# A minibinder against the BAH domain of human DNA (cytosine-5)-methyltransferase 1

Target sequence: ETLEVGDCVSVIPDDSSKPLYLARVTALWEDSSNGQMFHAHWFCAGTDTVLGATSDPLELFLVDECEDMQLSYIHSKVKVIYKAPSENWAMEGGMDPESLLEGDDGKTYFYQLWYDQDYARFESPP

Starting binder sequence: SKAMKAFMDNTREILRILEYRLVLFFKKRGSKYSEKFIREKWKEKEPEVESFALKQYKKSMRKGETTKQSMRVVLKRIFKTLDEFFEELQ

All structures and changes in binding described here are predicted, and none is measured.

## Mutant 1

The binder swaps are p.Asn10Val in helix 1 and p.Thr67Phe in helix 3. Asn10 hydrogen-bonds to target Arg121 and the Tyr119 backbone, and Thr67 to Tyr119. If both are made, the binder is predicted to bind worse.

Val10 and Phe67 rest against Arg121 and Tyr119 respectively, but these nonpolar side chains cannot replace the hydrogen bonds, which probably explains the loss.

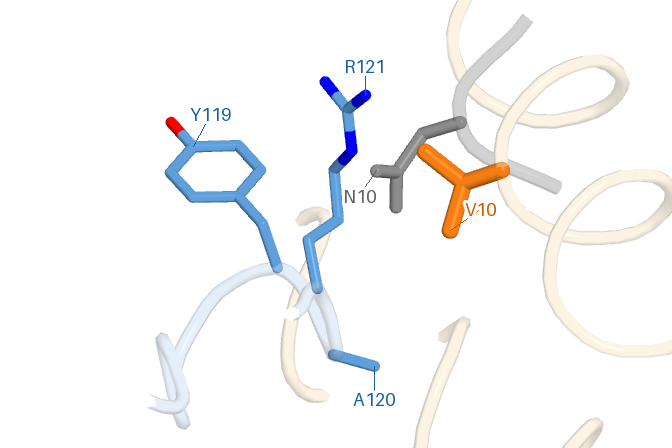
The p.Asn10Val swap, with the old side chain gray, the new one orange and target Tyr119, Ala120 and Arg121 blue. Dashes in these pictures mark polar contacts in a single prediction; the discussion ignores those that don't recur across predictions.

## Mutant 2

In helix 1, p.Ile17Thr alters a contact with target Trp89 and Phe122, and p.Tyr20Pro one with Ala90 and Met91. As far as predicted binding goes, the pair is roughly neutral, and it is not kept.

Both smaller residues retain the same partners, suggesting that neither contact needs much bulk.

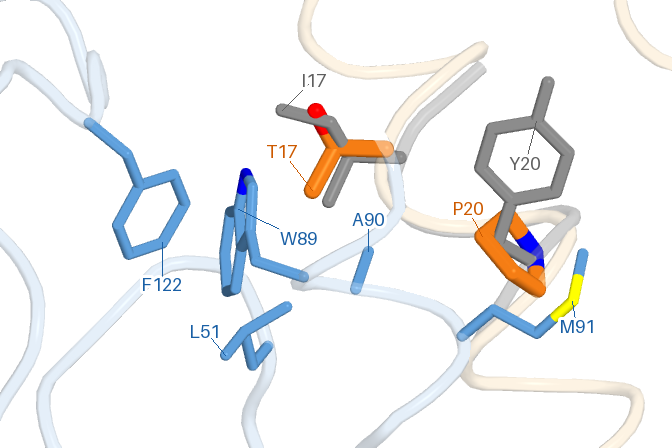
The p.Ile17Thr and p.Tyr20Pro swaps with target Trp89, Ala90, Met91 and Phe122.

## Mutant 3

This mutant combines p.Leu24Tyr in helix 1 with p.Arg39Lys in helix 2. Leu24 grazes target Ala90 through Gly93, and Arg39 grazes Met91. When the swaps are introduced, the modelled complex is weaker.

Tyr24 reaches target Gly93, Pro97 and the Met95 backbone, while Lys39 has no lasting partner. Binder Arg21 loses its hold on target Ala90, which may outweigh the gains.

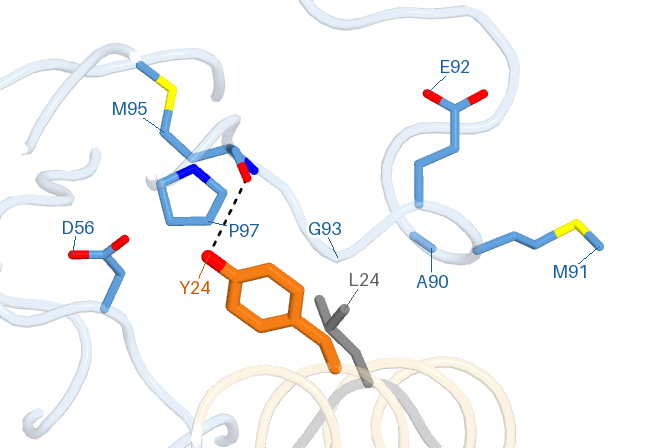
The p.Leu24Tyr swap with target Gly93, Met95 and Pro97.

## Mutant 4

Here p.Leu24Tyr replaces the same loosely engaged leucine, and p.Thr67Ser replaces the threonine bonded to target Tyr119. Placed in the running best, still the starting design, they leave predicted binding about where it was and are set aside.

Tyr24 now hydrogen-bonds to target Asp56 and the Gly94 backbone, but Ser67 only brushes Tyr119. Gain and loss may cancel.

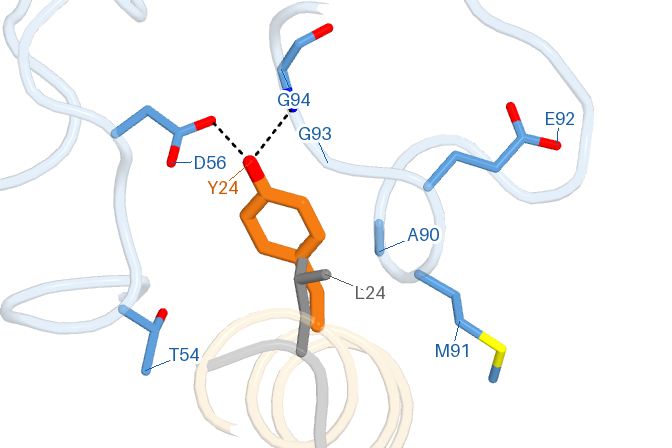
The p.Leu24Tyr swap with target Asp56, Met91 and Gly94.

## Mutant 5

Helix 3 receives p.Leu75Ile and p.Leu82Arg. Leu75 lies against target Ala120, and Leu82 scarcely reaches Val50. If these swaps are made, the binder is expected to bind better, and this mutant becomes the running best.

Ile75 adds a contact with target Tyr119, and Arg82 hydrogen-bonds to the backbone of Thr49 and Val50. Arginine's long reach and hydrogen-bond donors plausibly suit this loop's carbonyls, though either swap could contribute.

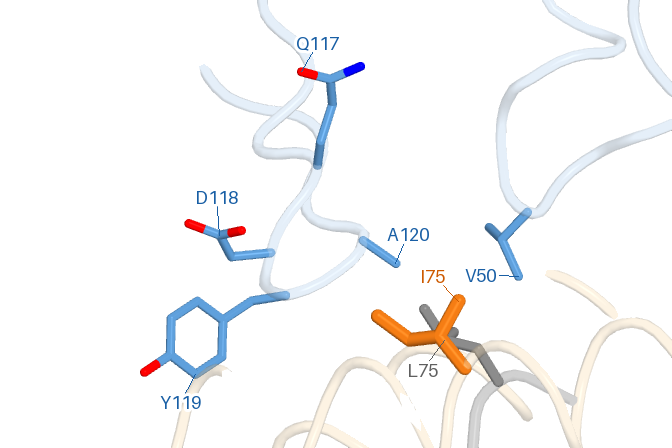
The p.Leu75Ile swap with target Tyr119 and Ala120.

## Mutant 6

In helix 1, p.Phe25Tyr alters a ring lying on target Ala53 and Thr54; in helix 3, p.Phe79Ala removes one from Thr49 and Val50. For computed binding, the pair is beneficial, and both are carried forward.

Tyr25 keeps the same partners, and Ala79 leaves the interface. The benefit may be indirect: binder Ile17 and Leu18 regain target Phe122 and Leu51 respectively, and binder Arg21 forms a salt bridge with Glu59.

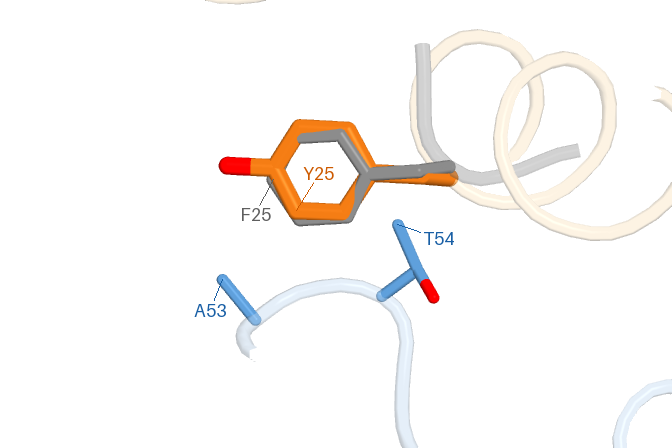
The p.Phe25Tyr swap with target Ala53 and Thr54.

## Mutant 7

The swaps p.Lys28Asn, in helix 1, and p.Arg82Asn remove two positive charges. Lys28 skims target Asp56, while Arg82 bonds to the Val50 backbone and leans on Leu51. When they are introduced, the predicted complex is probably weaker.

Neither asparagine engages firmly, and binder Arg21 loses its salt bridge. The shorter side chains may lack the necessary reach.

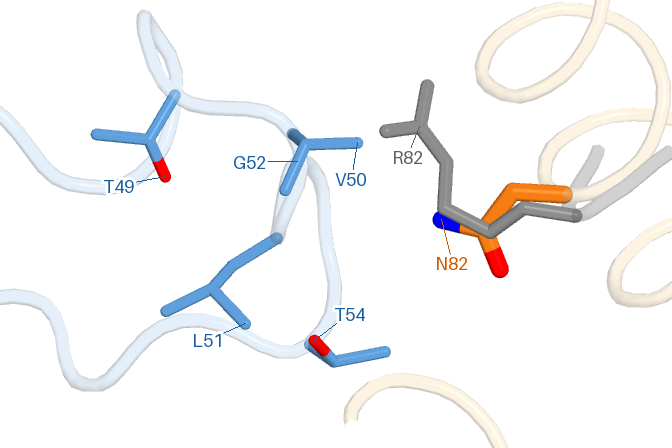
The p.Arg82Asn swap with target Val50, Leu51 and Thr54.

## Mutant 8

This mutant pairs p.Thr67Val with p.Arg82Asn, replacing residues that hydrogen-bond to target Tyr119 and the Val50 backbone. Placed in the running best, the swaps shift predicted binding unfavorably.

Valine resembles threonine in shape but has no hydroxyl to offer Tyr119. Asn82 finds the backbone of target Leu51, apparently too little compensation for the lost bonds.

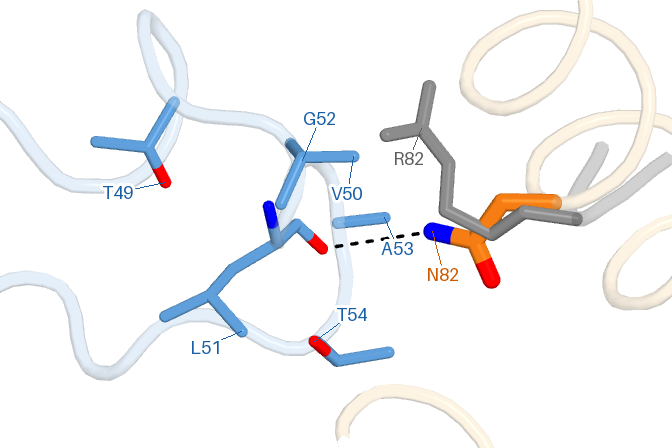
The p.Arg82Asn swap with target Val50, Leu51 and Gly52.

## Mutant 9

With p.Tyr20Trp, the ring against target Ala90 and Met91 grows; with p.Arg82Ser, the side chain on Val50 and Leu51 shrinks. If both are made, the modelled binder probably binds worse.

Trp20 gains no partners, Ser82 makes no stable contact, and binder Arg21 loses its salt bridge. The missing polar interactions seem the likelier cause.

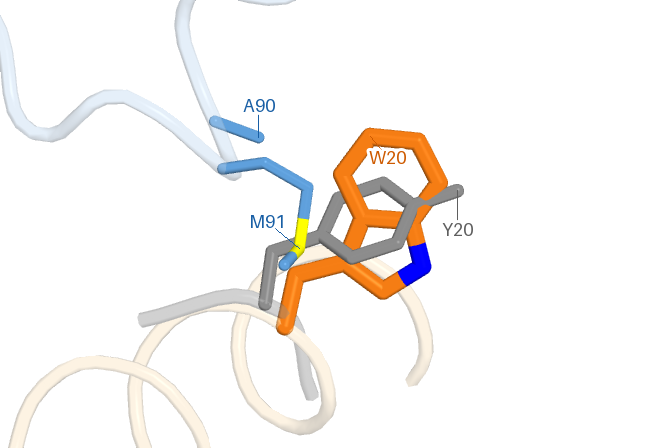
The p.Tyr20Trp swap with target Ala90 and Met91.

## Mutant 10

Helix 1 receives p.Arg21Tyr and p.Leu22Asp. Arg21 pairs with target Glu59, bonds to the Ala90 backbone and touches Leu51, Thr54, Trp89 and Gly93; Leu22 rests on Thr54. As far as predicted binding goes, the swaps are strongly detrimental.

Tyr21 still meets Leu51 and Trp89 and hydrogen-bonds to Glu59, but cannot complement its charge. Asp22 hardly reaches Thr54. Removing a cation while adding an anion probably suits this acidic loop poorly.

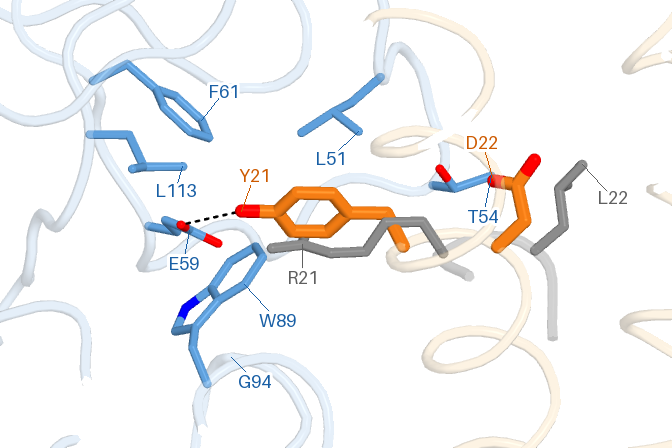
The p.Arg21Tyr and p.Leu22Asp swaps with target Leu51, Thr54, Glu59 and Trp89.

## Mutant 11

Here p.Ile17Phe enlarges the residue on target Trp89 and Phe122, and p.Arg82Val replaces the donor to the Val50 backbone. When they are introduced, the computed complex is weaker.

Phe17 adds target Leu51, Gly93 and Leu113, yet binder Arg21 loses Trp89 and its bond to Ala90. The ring may crowd that arginine, while Val82, only brushing target Thr54, has no side-chain donor.

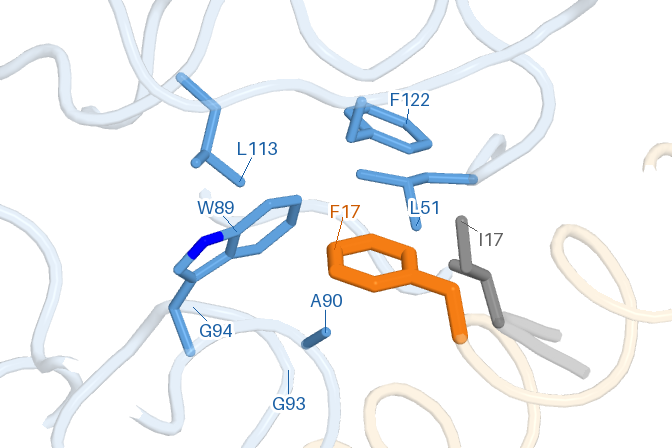
The p.Ile17Phe swap with target Leu51, Trp89, Leu113 and Phe122.

## Mutant 12

The swaps are p.Ile14Tyr in helix 1 and p.Phe86Thr in helix 3. Ile14 sits against target Val50 and Ala120, and Phe86 against Ala53 and Thr54. If both are made, the binder is predicted to bind far worse.

Tyr14 hydrogen-bonds to the target backbone from Tyr119 to Arg121 but leaves Val50, and Thr86 disengages. The new bonds apparently cannot repay the lost nonpolar packing.

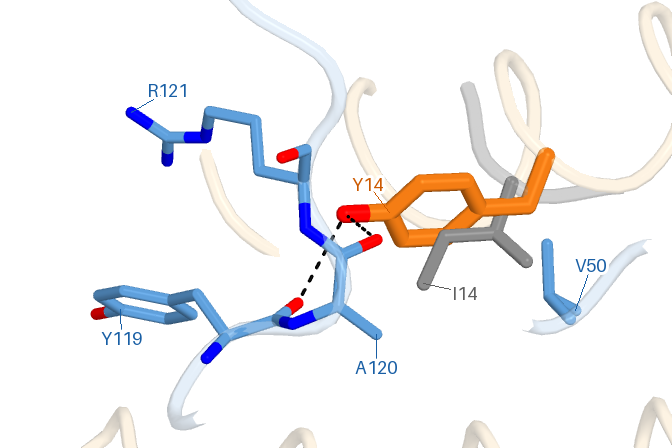
The p.Ile14Tyr swap with target Val50, Tyr119, Ala120 and Arg121.

## Mutant 13

The swap p.Ile17Trp alters the contact with target Trp89 and Phe122, and p.Tyr20Met that with Ala90 and Met91. For predicted binding, the pair is probably detrimental.

Trp17 adds target Gly93, Gly94 and Leu113, and Met20 lies along Met91 through Gly93. Binder Arg21 again loses Trp89 and its Ala90 bond, consistent with crowding by a large ring.

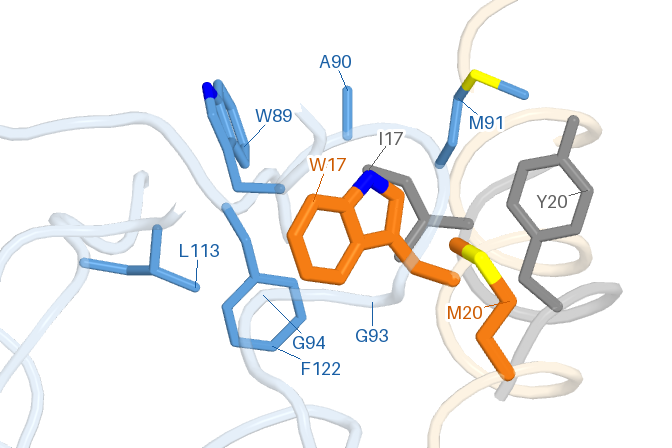
The p.Ile17Trp and p.Tyr20Met swaps with target Trp89, Met91, Leu113 and Phe122.

## Mutant 14

Here p.Leu24Tyr replaces the leucine grazing target Ala90 through Gly93, and p.Ile75Leu reverts the residue touching Tyr119 and Ala120. When they are introduced, the modelled complex is slightly tighter, and this mutant becomes the running best.

Tyr24 hydrogen-bonds to target Asp56 and lies across Met91 through Gly93, while Leu75 keeps only Ala120. The Asp56 bond may supply the margin: it also appears in the neutral mutant 4, but not in the less favorable mutant 3.

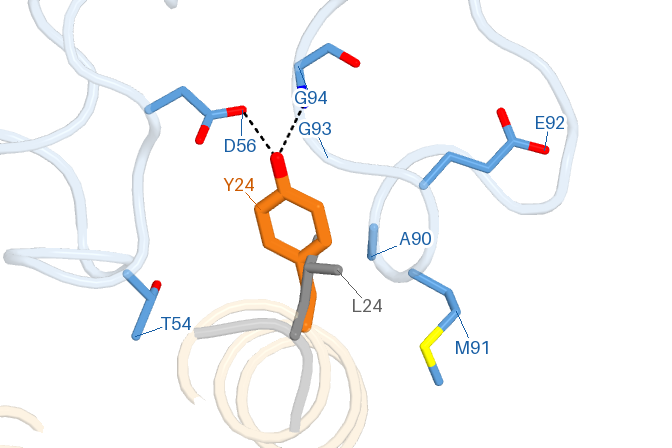
The p.Leu24Tyr swap with target Asp56, Met91, Glu92 and Gly93.

## Mutant 15

The swap p.Tyr20Asp removes the ring on target Ala90 and Met91, and p.Leu75Ile reshapes the contact with Ala120. Placed in the running best, they leave computed binding essentially unchanged and are not retained.

Asp20 keeps both partners, and Ile75 adds target Tyr119. Both positions seem tolerant, although opposing effects could be hidden.

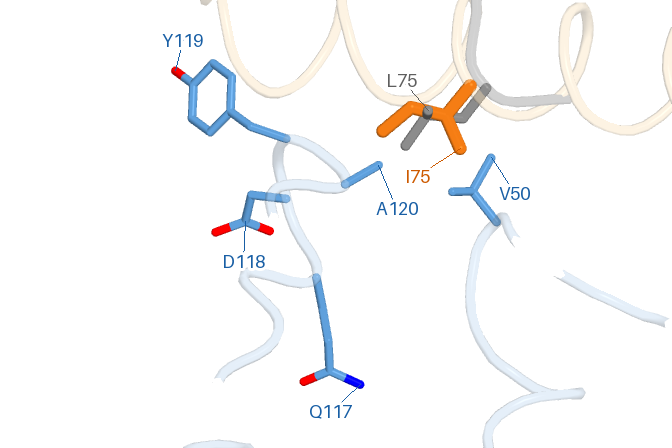
The p.Leu75Ile swap with target Asp118, Tyr119 and Ala120.

## Mutant 16

This mutant carries p.Arg21Leu and p.Phe86Leu. Arg21 links target Glu59 with Leu51, Trp89, Ala90 and Gly93, and Phe86 covers Ala53 and Thr54. If the swaps are made, the binder is expected to bind much worse.

The binder cannot be placed reliably on the target, so new contacts offer no explanation. Losing arginine's charge and hydrogen bonds is a plausible cause, as in mutant 10.

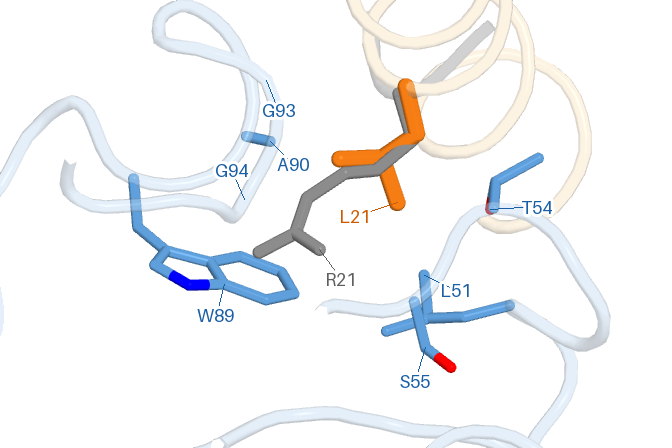
The p.Arg21Leu swap with target Leu51, Trp89, Ala90 and Gly93.

## Mutant 17

Helix 3 receives p.Leu75Ile, at the contact with target Ala120, and p.Phe86Ile, at that with Ala53 and Thr54. As far as predicted binding goes, the pair is about neutral, and it is not kept.

Ile75 adds target Tyr119, while Ile86 only skims the ring's former partners. That ring appears dispensable here, which points toward Arg21 as the greater loss in mutant 16.

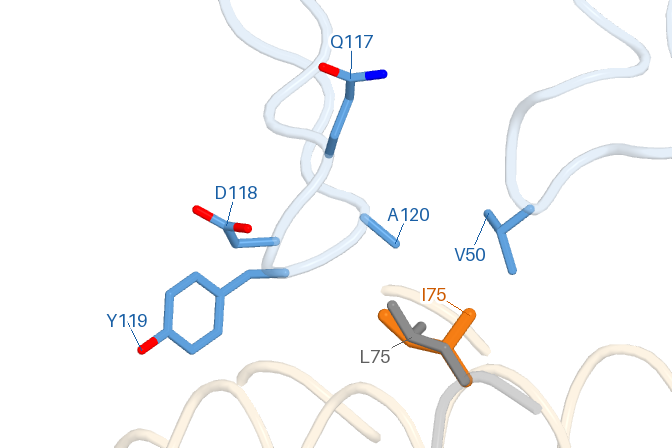
The p.Leu75Ile swap with target Val50, Tyr119 and Ala120.

## What the target wants

The best design overall is mutant 14, predicted to bind far better than the start, with a confidently modelled interface. It carries p.Leu24Tyr, p.Phe25Tyr, p.Phe79Ala and p.Leu82Arg.

Final sequence: SKAMKAFMDNTREILRILEYRLVYYFKKRGSKYSEKFIREKWKEKEPEVESFALKQYKKSMRKGETTKQSMRVVLKRIAKTRDEFFEELQ

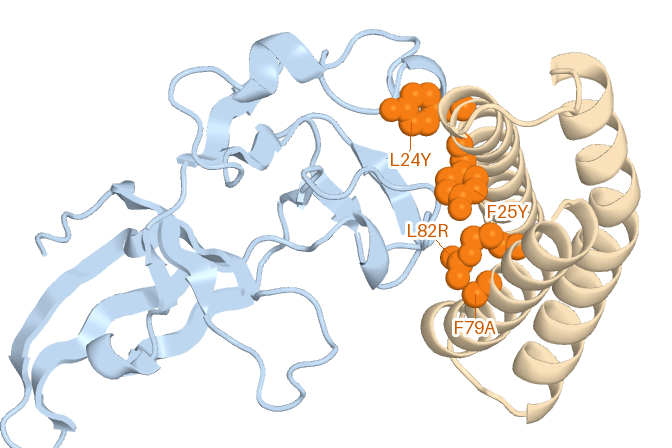
The final complex, with the target pale blue, the binder pale orange and side chains that differ from the start as orange spheres.

Because the swaps come in pairs, preferences at single positions remain inferences. The predictions favor arginine at binder position 21, pairing with target Glu59 beside Trp89, and at 82, reaching the Val50 backbone. They also favor hydrogen-bonding side chains at 10, 24 and 67: asparagine for target Tyr119 and Arg121, tyrosine for Asp56, and threonine for Tyr119.

For packing, they favor medium-sized aliphatic residues at binder positions 14, 17, 18, 22 and 75, along with Tyr25 combined with a small residue at 79. Position 20 needs no ring, 17 tolerates threonine, and 86 accepts phenylalanine or isoleucine.

The predictions argue against losing either arginine, placing large rings at 14 or 17, making 10 or 67 nonpolar, and possibly putting an acid at 22. Extra contacts appear to be worth little when they dislodge binder Arg21.